# Designing an antibody Fv against HmoA

The target is the heme-degrading monooxygenase HmoA from Streptosporangiales, possibly a single domain of it: MSVRMMLFSFVDPEREQEFEAAFSKVRERVATMPGHIRDELLRLEGVSGSYVLISEWEKREQFTEWLESPAHDSMTAEMRPYFVRPSEMRFYSLRVPSSRG

The starting binder is an antibody Fv: VH: DVQLQESGPSLVKPSQTLSLTCSVTGDPDKIKALSWIRKFPGNRLEYMGYVELNDRTFYNPSLKSRISITRDTSKNQYYLDLNSVTTEDTATYYCANDWLDYWGQGTLVTVSA VL: DIVLTQSPATLSVTPGNSVSLSCRASQSVVKQLHWYQQKSHESPRLLIKYTSTLESGIPSRFRGRGRGTRFRLSINSVETEDFGMYFCQQDLQLLQTFGGGTKLEIK

Predicted starting complex, target first:
């Protein structure tokens, strides 16, 4: 069962470009993890500093193992300075998959 | 190296508004989101809410109609207003950054007729 | 709301002995579980963040472990300055919540 994790993040509005660049680097590293499918970063339209990171994995267990590992901490370290407070994390199960593949 | 200090009245009558100030000294730029937490008699801690950059807020739903958290960056001060208090609002009130790793010393507020 | 349940409510220990405190979450908090110490007339003090990471300046006799819904704080060879209240806390959601606490007292 594939999983979508949504991370609702609160980023310093004056450092959005730096944060987005850091995300791009982190995404390249995370892409090497078993079961990782894709990461996308969205900014709420009209609201500076308000983001959601959508991370898609083949199995919930693979995401959880990565998230709870020391590798997660080292791989995501570049993003952490830009958060103004703890992010909110929500897990979604895919119920109606895309017909494109 | 940041310090947080709560100030305000120690006694408030029922139905009044409890108003507290959190003053930030040292390195105030380290505080990007400021939260209020209270500790009731009996040691129960309750997260009340925060205000962050762009003055966006989150309030505990149990308090939403009564609470306001605001800030004045020119004074490095943050404010808590809690309306229509009852004796059940008697607690020690703390301000903290929303990571909850820097806390003020706390101020006891008693709500009594 | 994510409810955190701590046990035991009170734990009596002779200095030099080791203890373990439990925190159980009503739903998974992944590793977003943190531990605080609060002594009389003091503010809460962060001890351990993200389940197992020791905060700077905290003695190595403190250790955290767990995942998901079950977490433990261990204190190896309790010292007299360790007596007081211990709280777990989660920040997985915007509405942060605390456990009811465990009082660690001298036996």
């Amino acid at each position: 069962m594939s999983v979508r994790m949504m991370l609702f993040s609160f980023v310093d509005p004056e450092r959005e470009q730096e944060f987005e660049a850091a995300f791009s680097k982190v995404r390249e590293r995370v892409a090497t993890m078993p079961g990782h499918i894709r990461d996308e970063l969205l900014r709420l339209e009209g609201v500076s500093g308000s983001y959601v990171l959508i991370s898609e994995w083949e199995k919930r267990e693979q995401f959880t193992e990565w998230l709870e590992s020391p590798a997660h901490d080292s791989m995501t370290a570049e993003m952490r300075p830009y958060f103004v407070r703890p992010s909110e994390m929500r897990f979604y199960s895919l119920r109606v998959p895309s017909s494109r593949g | 190296d940041v310090q947080l200090q709560e100030s305000g009245p120690s006694l408030v009558k029922p139905s009044q508004t409890l108003s507290l100030t959190c003053s930030v000294t040292g390195d105030p730029d380290k505080i990007k989101a400021l939260s209020w937490i209270r500790k009731f008699p009996g040691n129960r801690l309750e997260y009340m809410g925060y205000v962050e950059l762009n003055d966006r807020t989150f309030y505990n739903p149990s308090l939403k109609s009564r609470i306001s958290i605001t800030r004045d960056t020119s004074k490095n001060q943050y404010y808590l207003d809690l309306n229509s208090v009852t004796t059940e609002d008697t607690a020690t009130y703390y301000c903290a950054n929303d990571w909850l790793d820097y806390w003020g010393q706390g101020t006891l507020v008693t709500v009594s007729a | 709301d994510i409810v955190l349940t701590q046990s035991p409510a009170t734990l009596s220990v002779t200095p030099g002995n080791s203890v373990s405190l439990s925190c159980r979450a009503s739903q998974s908090v992944v590793k977003q579980l943190h531990w605080y110490q609060q002594k009389s007339h003091e503010s809460p003090r962060l001890l351990i963040k993200y389940t197992s990471t020791l905060e700077s300046g905290i003695p190595s006799r403190f250790r955290g472990r767990g995942r998901g819904t079950r977490f433990r704080l261990s204190i190896n060879s309790v010292e007299t300055e360790d007596f007081g209240m211990y709280f777990c806390q989660q920040d997985l959601q915007l509405l942060q919540t605390f456990g009811g606490g465990t009082k660690l007292e001298i036996k």

The site centres on a target loop, F83 to S87, and the strand that follows, E88 to F91. On one side lie F10, D12, P13 and a loop around S48; on the other are the helical residues L67, E68 and D73. The heavy chain mainly faces the loops, while the light chain reaches along the strand to the helices.

Every structure and effect described here is predicted, and none rests on measurement. Numbering runs sequentially along each chain. Binder residues are marked heavy or light, and unmarked residues belong to the target. Each variant is compared with the parent sequence, the best design up to that point.

## 1. Heavy K32R and light L94V

We evaluate heavy K32R in CDR-H1 with light L94V in CDR-L3. This binder is predicted to bind far more weakly than the parent sequence.

Like the lysine, heavy R32 forms a salt bridge with D12 and rests on V84. The shorter light V94 still touches E88 but loses the leucine's backbone hydrogen bond to it and its contact with F10. Heavy L53 also leaves D12, P13 and V84. Either edit could be responsible, and neither is kept.

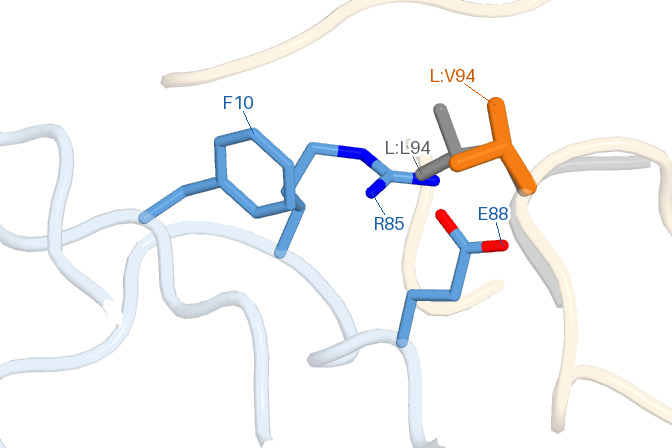
Light L94V near F10, R85 and E88, with the old side chain gray, the new one orange and target residues blue. Throughout, dashed lines are the polar contacts of just the one model drawn; the text follows the consensus of the predictions, so the two can differ.

## 2. Light Q96E

The light Q96E variant, edited in CDR-L3, is expected to associate far less readily than the parent sequence.

The glutamine only grazes R85, whereas glutamate forms a salt bridge with it. Other contacts shift, with heavy L53 leaving V84 and light L94 leaving F10. Since R85 already pairs with heavy D98, a second acid may not repay the cost of shedding its water. The edit is dropped.

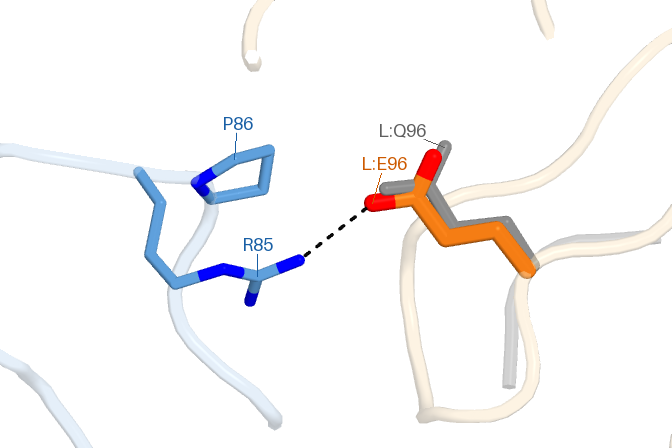
Light Q96E with target R85 and P86.

## 3. Light V30H and light D91I

Carrying light V30H in CDR-L1 and light D91I in CDR-L3, the binder is greatly impaired in modelled binding relative to the parent sequence.

Light H30 keeps the valine's contacts with L67 and F91, reaches T64 and hydrogen-bonds to E68. Light I91 lies against P86 as the aspartate does. However, heavy D98 loses its salt bridge with R85, and heavy L53 slips off D12 and V84. Local gains may come at the expense of the wider fit, and the pair is discarded.

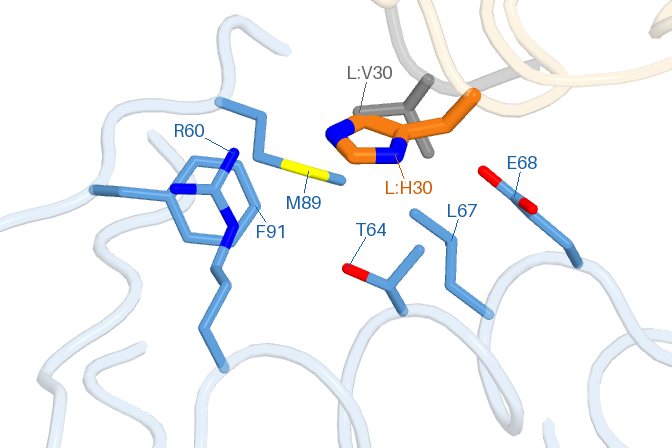
Light V30H with target T64, L67, E68 and F91.

## 4. Light D91G

When introduced into this binder, light D91G severely impairs predicted binding.

The aspartate sits against P86, and with glycine no reliable bound arrangement emerges. Removing the side chain may leave a gap or make CDR-L3 too flexible. The parent sequence stands.

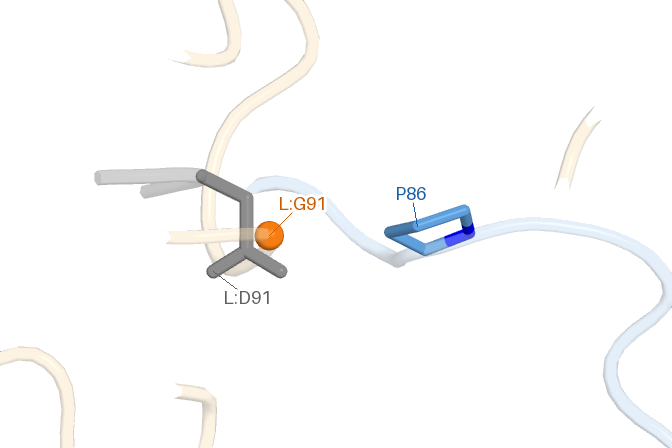
Light D91G beside target P86.

## 5. Light K31E and light L92F

We next evaluate light K31E in CDR-L1 with light L92F in CDR-L3. Computed binding is much weaker than for the parent sequence.

Light K31 normally touches L67 and E68, hydrogen-bonds to the L67 backbone and pairs with D73. Light L92 lies against M89, joined to it by a backbone-to-backbone hydrogen bond. The variant cannot be placed with confidence. Glutamate facing two acids plausibly causes repulsion, though the bulkier phenylalanine could also interfere. Neither edit is retained.

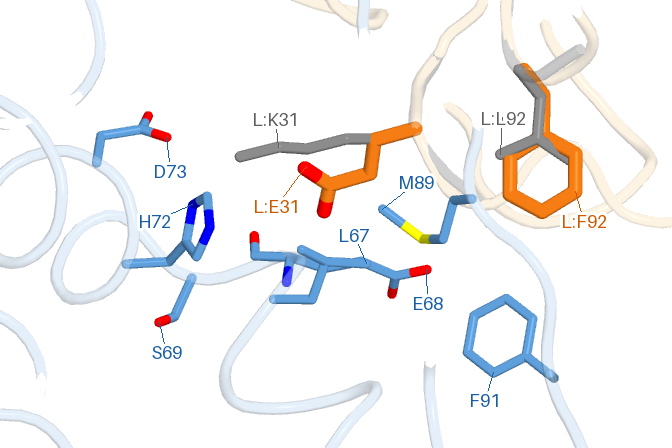
Light K31E and light L92F laid onto the earlier design's pose, near target L67, E68, D73 and M89.

## 6. Light L94E

The light L94E variant is predicted to associate much less readily than the parent sequence.

The leucine contacts F10 and E88, but the variant has no dependable pose. An acid between an aromatic ring and another acid is probably a poor match for both, and leucine stays.

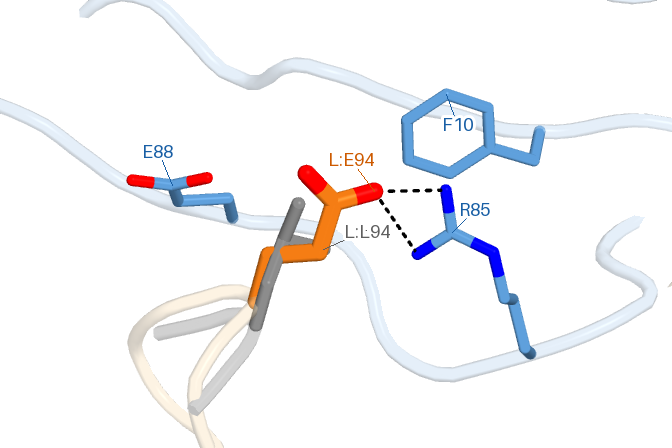
Light L94E with target F10, R85 and E88.

## 7. Light Q96M

Carrying light Q96M, the binder is expected to bind far worse than the parent sequence.

No convincing complex forms, which the glutamine's faint contact with R85 does not explain. Since glutamate also fares badly, the neutral amide may help organize the binder itself. Glutamine remains.

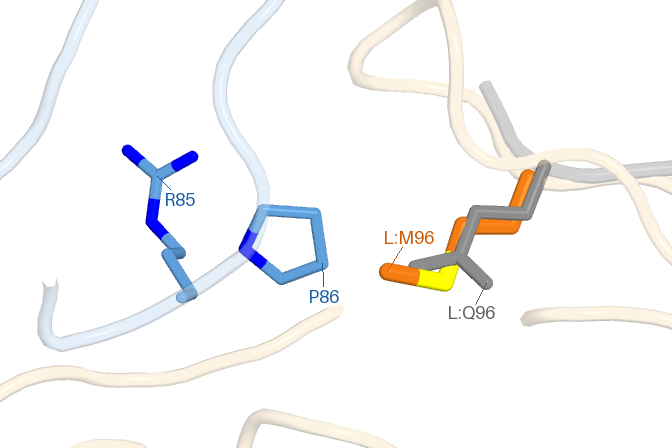
Light Q96M with target R85 and P86.

## 8. Heavy R56I

Introduced into CDR-H2, heavy R56I sharply impairs modelled binding.

The arginine rests on V47, which the shorter isoleucine hardly reaches. Heavy E52 gains contact with F10, but heavy L53 leaves D12 and V84, and the salt bridge from heavy D98 to R85 breaks. The cost may lie in this wider shift more than at V47. The edit is set aside.

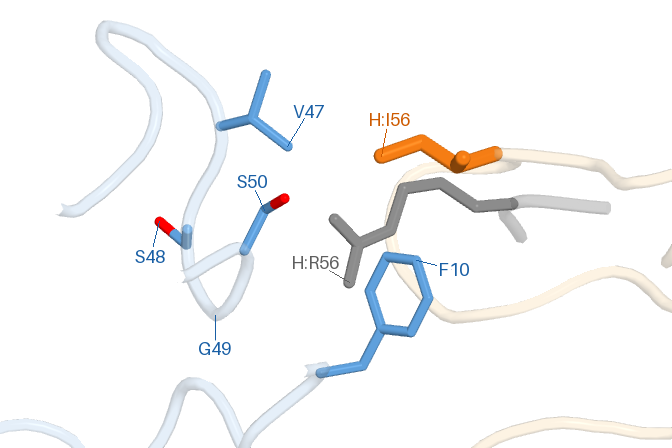
Heavy R56I with target F10, V47, S48 and G49.

## 9. Heavy E52I

We evaluate heavy E52I, also in CDR-H2. This binder is predicted to bind more strongly than the parent sequence.

The glutamate only skims F10 and V84, while isoleucine settles against F10. Replacing a charge with a hydrocarbon probably suits this nonpolar patch. The gain comes even though heavy L53 loses V84, and light L94 loses F10 and its hydrogen bond to E88. This variant becomes the parent sequence.

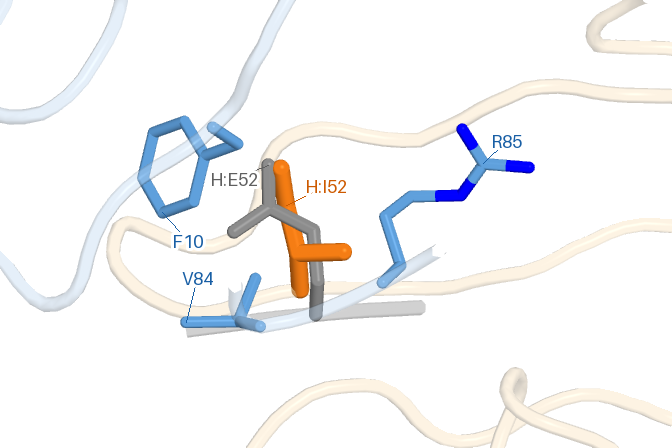
Heavy E52I with target F10, V84 and R85.

## 10. Light K31Q and light L94H

The variant with light K31Q and light L94H is computed to associate far less readily than the new parent sequence.

In that parent, light K31 hydrogen-bonds to H72 and forms a salt bridge with D73. Glutamine gives up both, instead touching L67 and bonding to its backbone. Light H94 contacts E88 as leucine does, but light L92 loses its backbone bond to M89. The missing positive charge is a plausible cause, although the edits cannot be separated. Both are dropped.

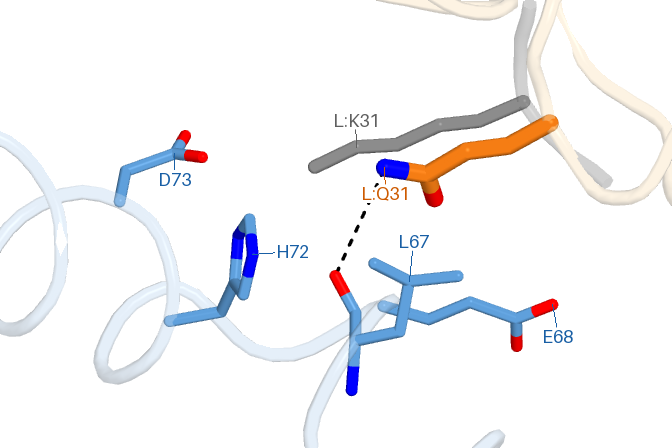
Light K31Q with target L67, E68, H72 and D73.

## 11. Heavy I52R and light D91L

Carrying heavy I52R and light D91L, the binder is much poorer in predicted binding than the parent sequence.

The original residues contact F10 and P86 respectively, and the variant finds no trustworthy placement. Arginine returns a charge to the F10 patch, while leucine may crowd P86. Either could be enough, and the parent sequence is unchanged.

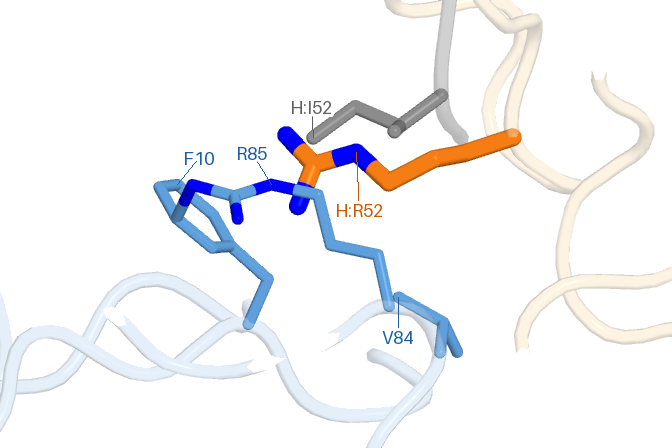
Heavy I52R with target F10, V84 and R85.

## 12. Heavy L53H and light L92N

Introduced together, heavy L53H in CDR-H2 and light L92N greatly impair expected binding.

Heavy L53 covers F10, D12 and P13; histidine keeps P13 and reaches V84 but loses the others. Light N92 only brushes E88 and M89, without the leucine's backbone bond. Heavy I52 also leaves F10, while light L94 moves from E88 to F10. Both edits put polar groups against largely nonpolar surfaces, which may explain the loss. Neither is kept.

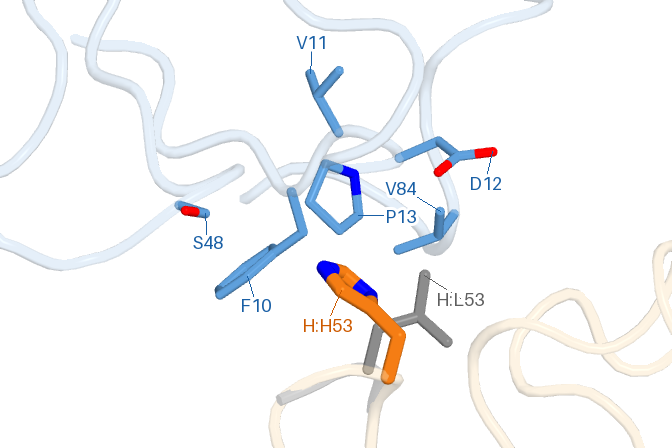
Heavy L53H with target F10, D12, P13 and V84.

## 13. Heavy R56I and light L94Y

We evaluate heavy R56I again, now with light L94Y. This binder is predicted to bind about as strongly as the parent sequence.

Heavy I56 trades the arginine's contact with V47 for one with F10. Light Y94 stays against E88 and restores the backbone hydrogen bond. Heavy R56I is costly in variant 8, so either the tyrosine or the inherited heavy I52 may compensate here. With no clear gain, the pair is not adopted.

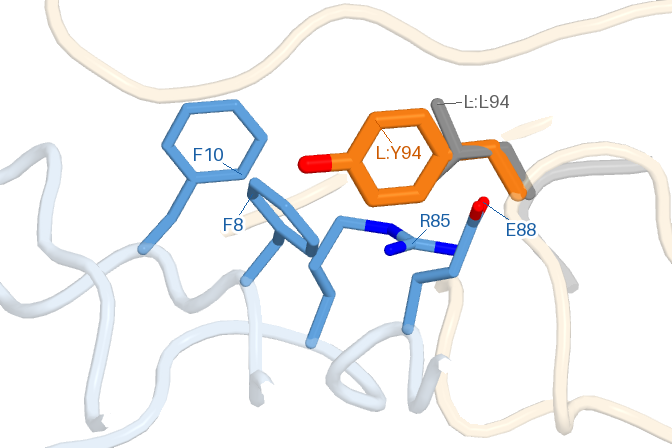
Light L94Y with target F8, F10, R85 and E88.

## 14. Heavy L53F and light Q93R

The variant with heavy L53F and light Q93R, the latter in CDR-L3, is modelled to associate more readily than the parent sequence.

Heavy F53 keeps F10 and P13, gives up D12, and adds G49 and V84; a broad ring seems suited to this nonpolar surface. Light Q93 scarcely meets E88, whereas arginine lies against E88 and R90, despite the like charge of R90. Light L94 regains its backbone bond to E88, and heavy R56 leaves V47. Neither edit can be credited alone, and both enter the parent sequence.

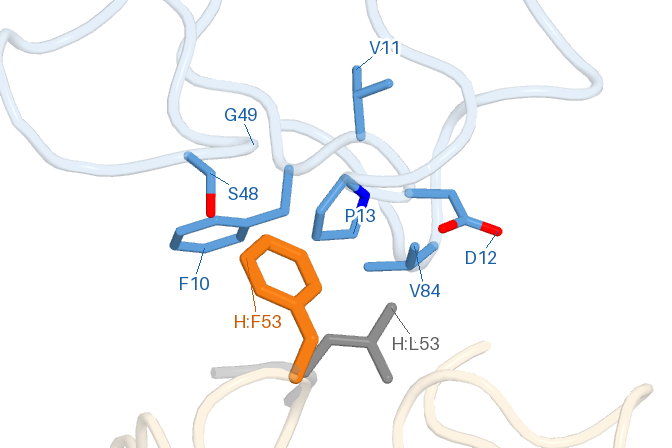
Heavy L53F with target F10, D12, P13, G49 and V84.

## 15. Heavy W99V and light R93A

Carrying heavy W99V in CDR-H3 and light R93A, the binder is severely impaired in computed binding relative to the updated parent sequence.

The tryptophan spans F83 to P86 and hydrogen-bonds to the V84 backbone. Valine has neither that reach nor a side-chain donor, and alanine likewise removes most of the side chain lying against E88 and R90. No credible pose results, probably because so much surface is lost. Both edits are rejected.

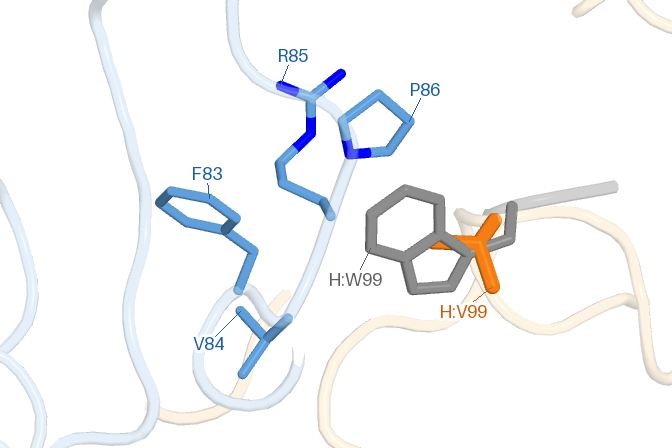
Heavy W99V with target F83, V84, R85 and P86.

## 16. Heavy F53Y and light R93Y

When introduced into this binder, heavy F53Y and light R93Y impair predicted binding.

Heavy Y53 keeps P13 and V84 and hydrogen-bonds to the S48 backbone, but loses F10 and G49. Its hydroxyl may draw the ring out of position. Light Y93 leaves R90 and only grazes E88, and light L94 loses its backbone bond. New contacts from heavy A33 to V84 and heavy R56 to V47 apparently do not compensate. The parent sequence holds.

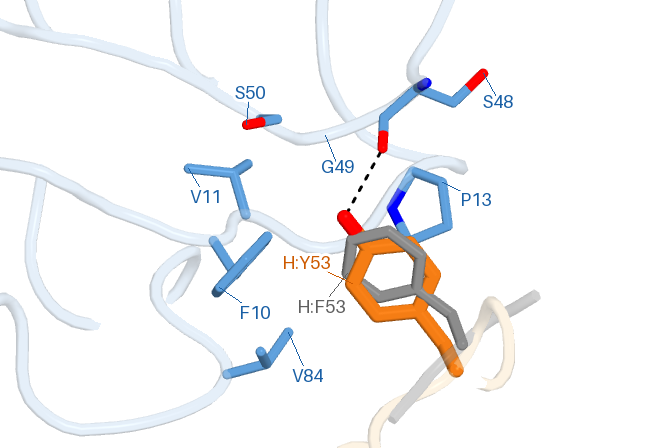
Heavy F53Y with target F10, P13, S48, G49 and V84.

## 17. Heavy A33Y and heavy D98Y

We evaluate heavy A33Y in CDR-H1 with heavy D98Y in CDR-H3. This binder is expected to bind far more weakly than the parent sequence.

Heavy A33 sits at the edge of V84 and R85, while heavy D98 lies against R85 in a salt bridge. The variant's placement is uncertain. The tyrosines remove that charge pair and may also overfill the space around the loop, and neither is retained.

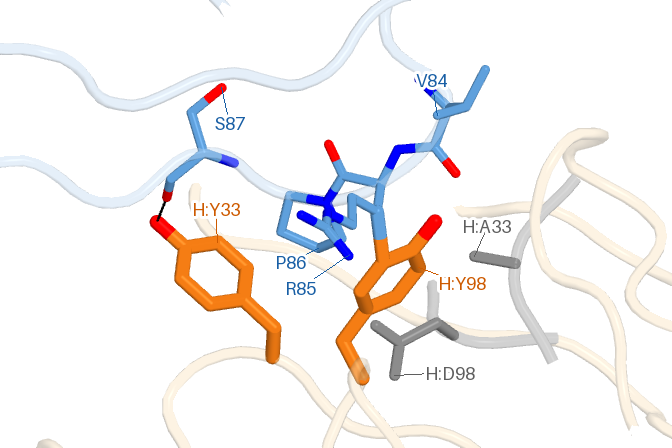
Heavy D98Y and heavy A33Y with target V84, R85, P86 and S87.

## 18. Light D91S

The light D91S variant is predicted to associate about as readily as the parent sequence.

Serine touches P86 just as aspartate does, so the charge appears dispensable. Glycine fares badly, as do the pairs containing isoleucine or leucine here, which suggests a preference for a small polar side chain. Aspartate stays.

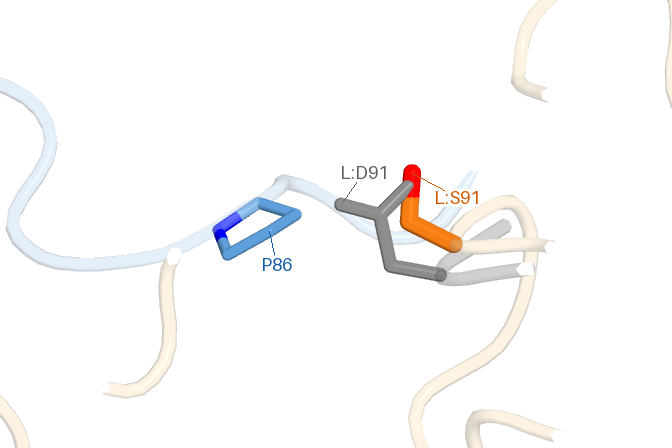
Light D91S beside target P86.

## The resulting design

The best design is variant 14, carrying heavy E52I, heavy L53F and light Q93R. Its interface is confidently modelled, and it is predicted to bind far better than the starting Fv.

Its sequence is: VH: DVQLQESGPSLVKPSQTLSLTCSVTGDPDKIKALSWIRKFPGNRLEYMGYVIFNDRTFYNPSLKSRISITRDTSKNQYYLDLNSVTTEDTATYYCANDWLDYWGQGTLVTVSA VL: DIVLTQSPATLSVTPGNSVSLSCRASQSVVKQLHWYQQKSHESPRLLIKYTSTLESGIPSRFRGRGRGTRFRLSINSVETEDFGMYFCQQDLRLLQTFGGGTKLEIK

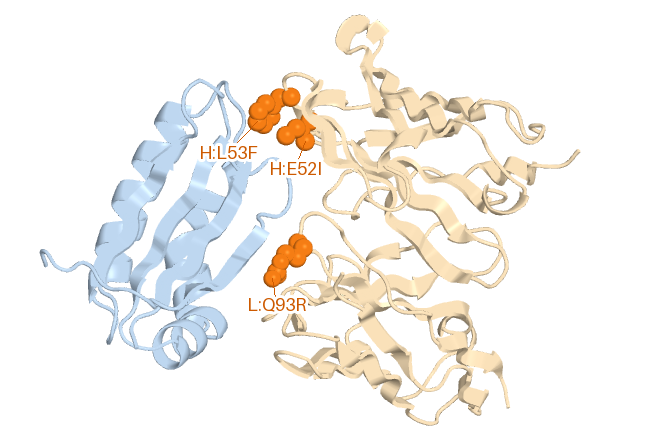
The whole final complex, with the target pale blue, the binder pale orange and side chains that differ from the start as orange spheres.

## What this target asks of a binder

The predictions favor nonpolar side chains over F10, P13 and V84: isoleucine at heavy 52, the only gain isolated to one edit, and phenylalanine at heavy 53. At the central loop, they favor keeping heavy W99 across F83 to P86, heavy D98 paired with R85, and a small polar residue at light 91 against P86.

Along the strand, they favor light L92 bonded to the M89 backbone, the long light R93 against E88 and R90, and leucine or perhaps tyrosine at light 94. The acidic flanks are met by positive residues: heavy K32 at D12, light K31 at D73 and light framework R67 at E68. Many of these preferences rest on paired edits or unchanged contacts and remain tentative.

The predictions argue against charge at heavy 52, acids at light 31 or 94, glycine at light 91, replacing light Q96, and added bulk around R85 and P86. A new salt bridge or hydrogen bond is no guarantee of stronger predicted binding when contacts elsewhere are disturbed.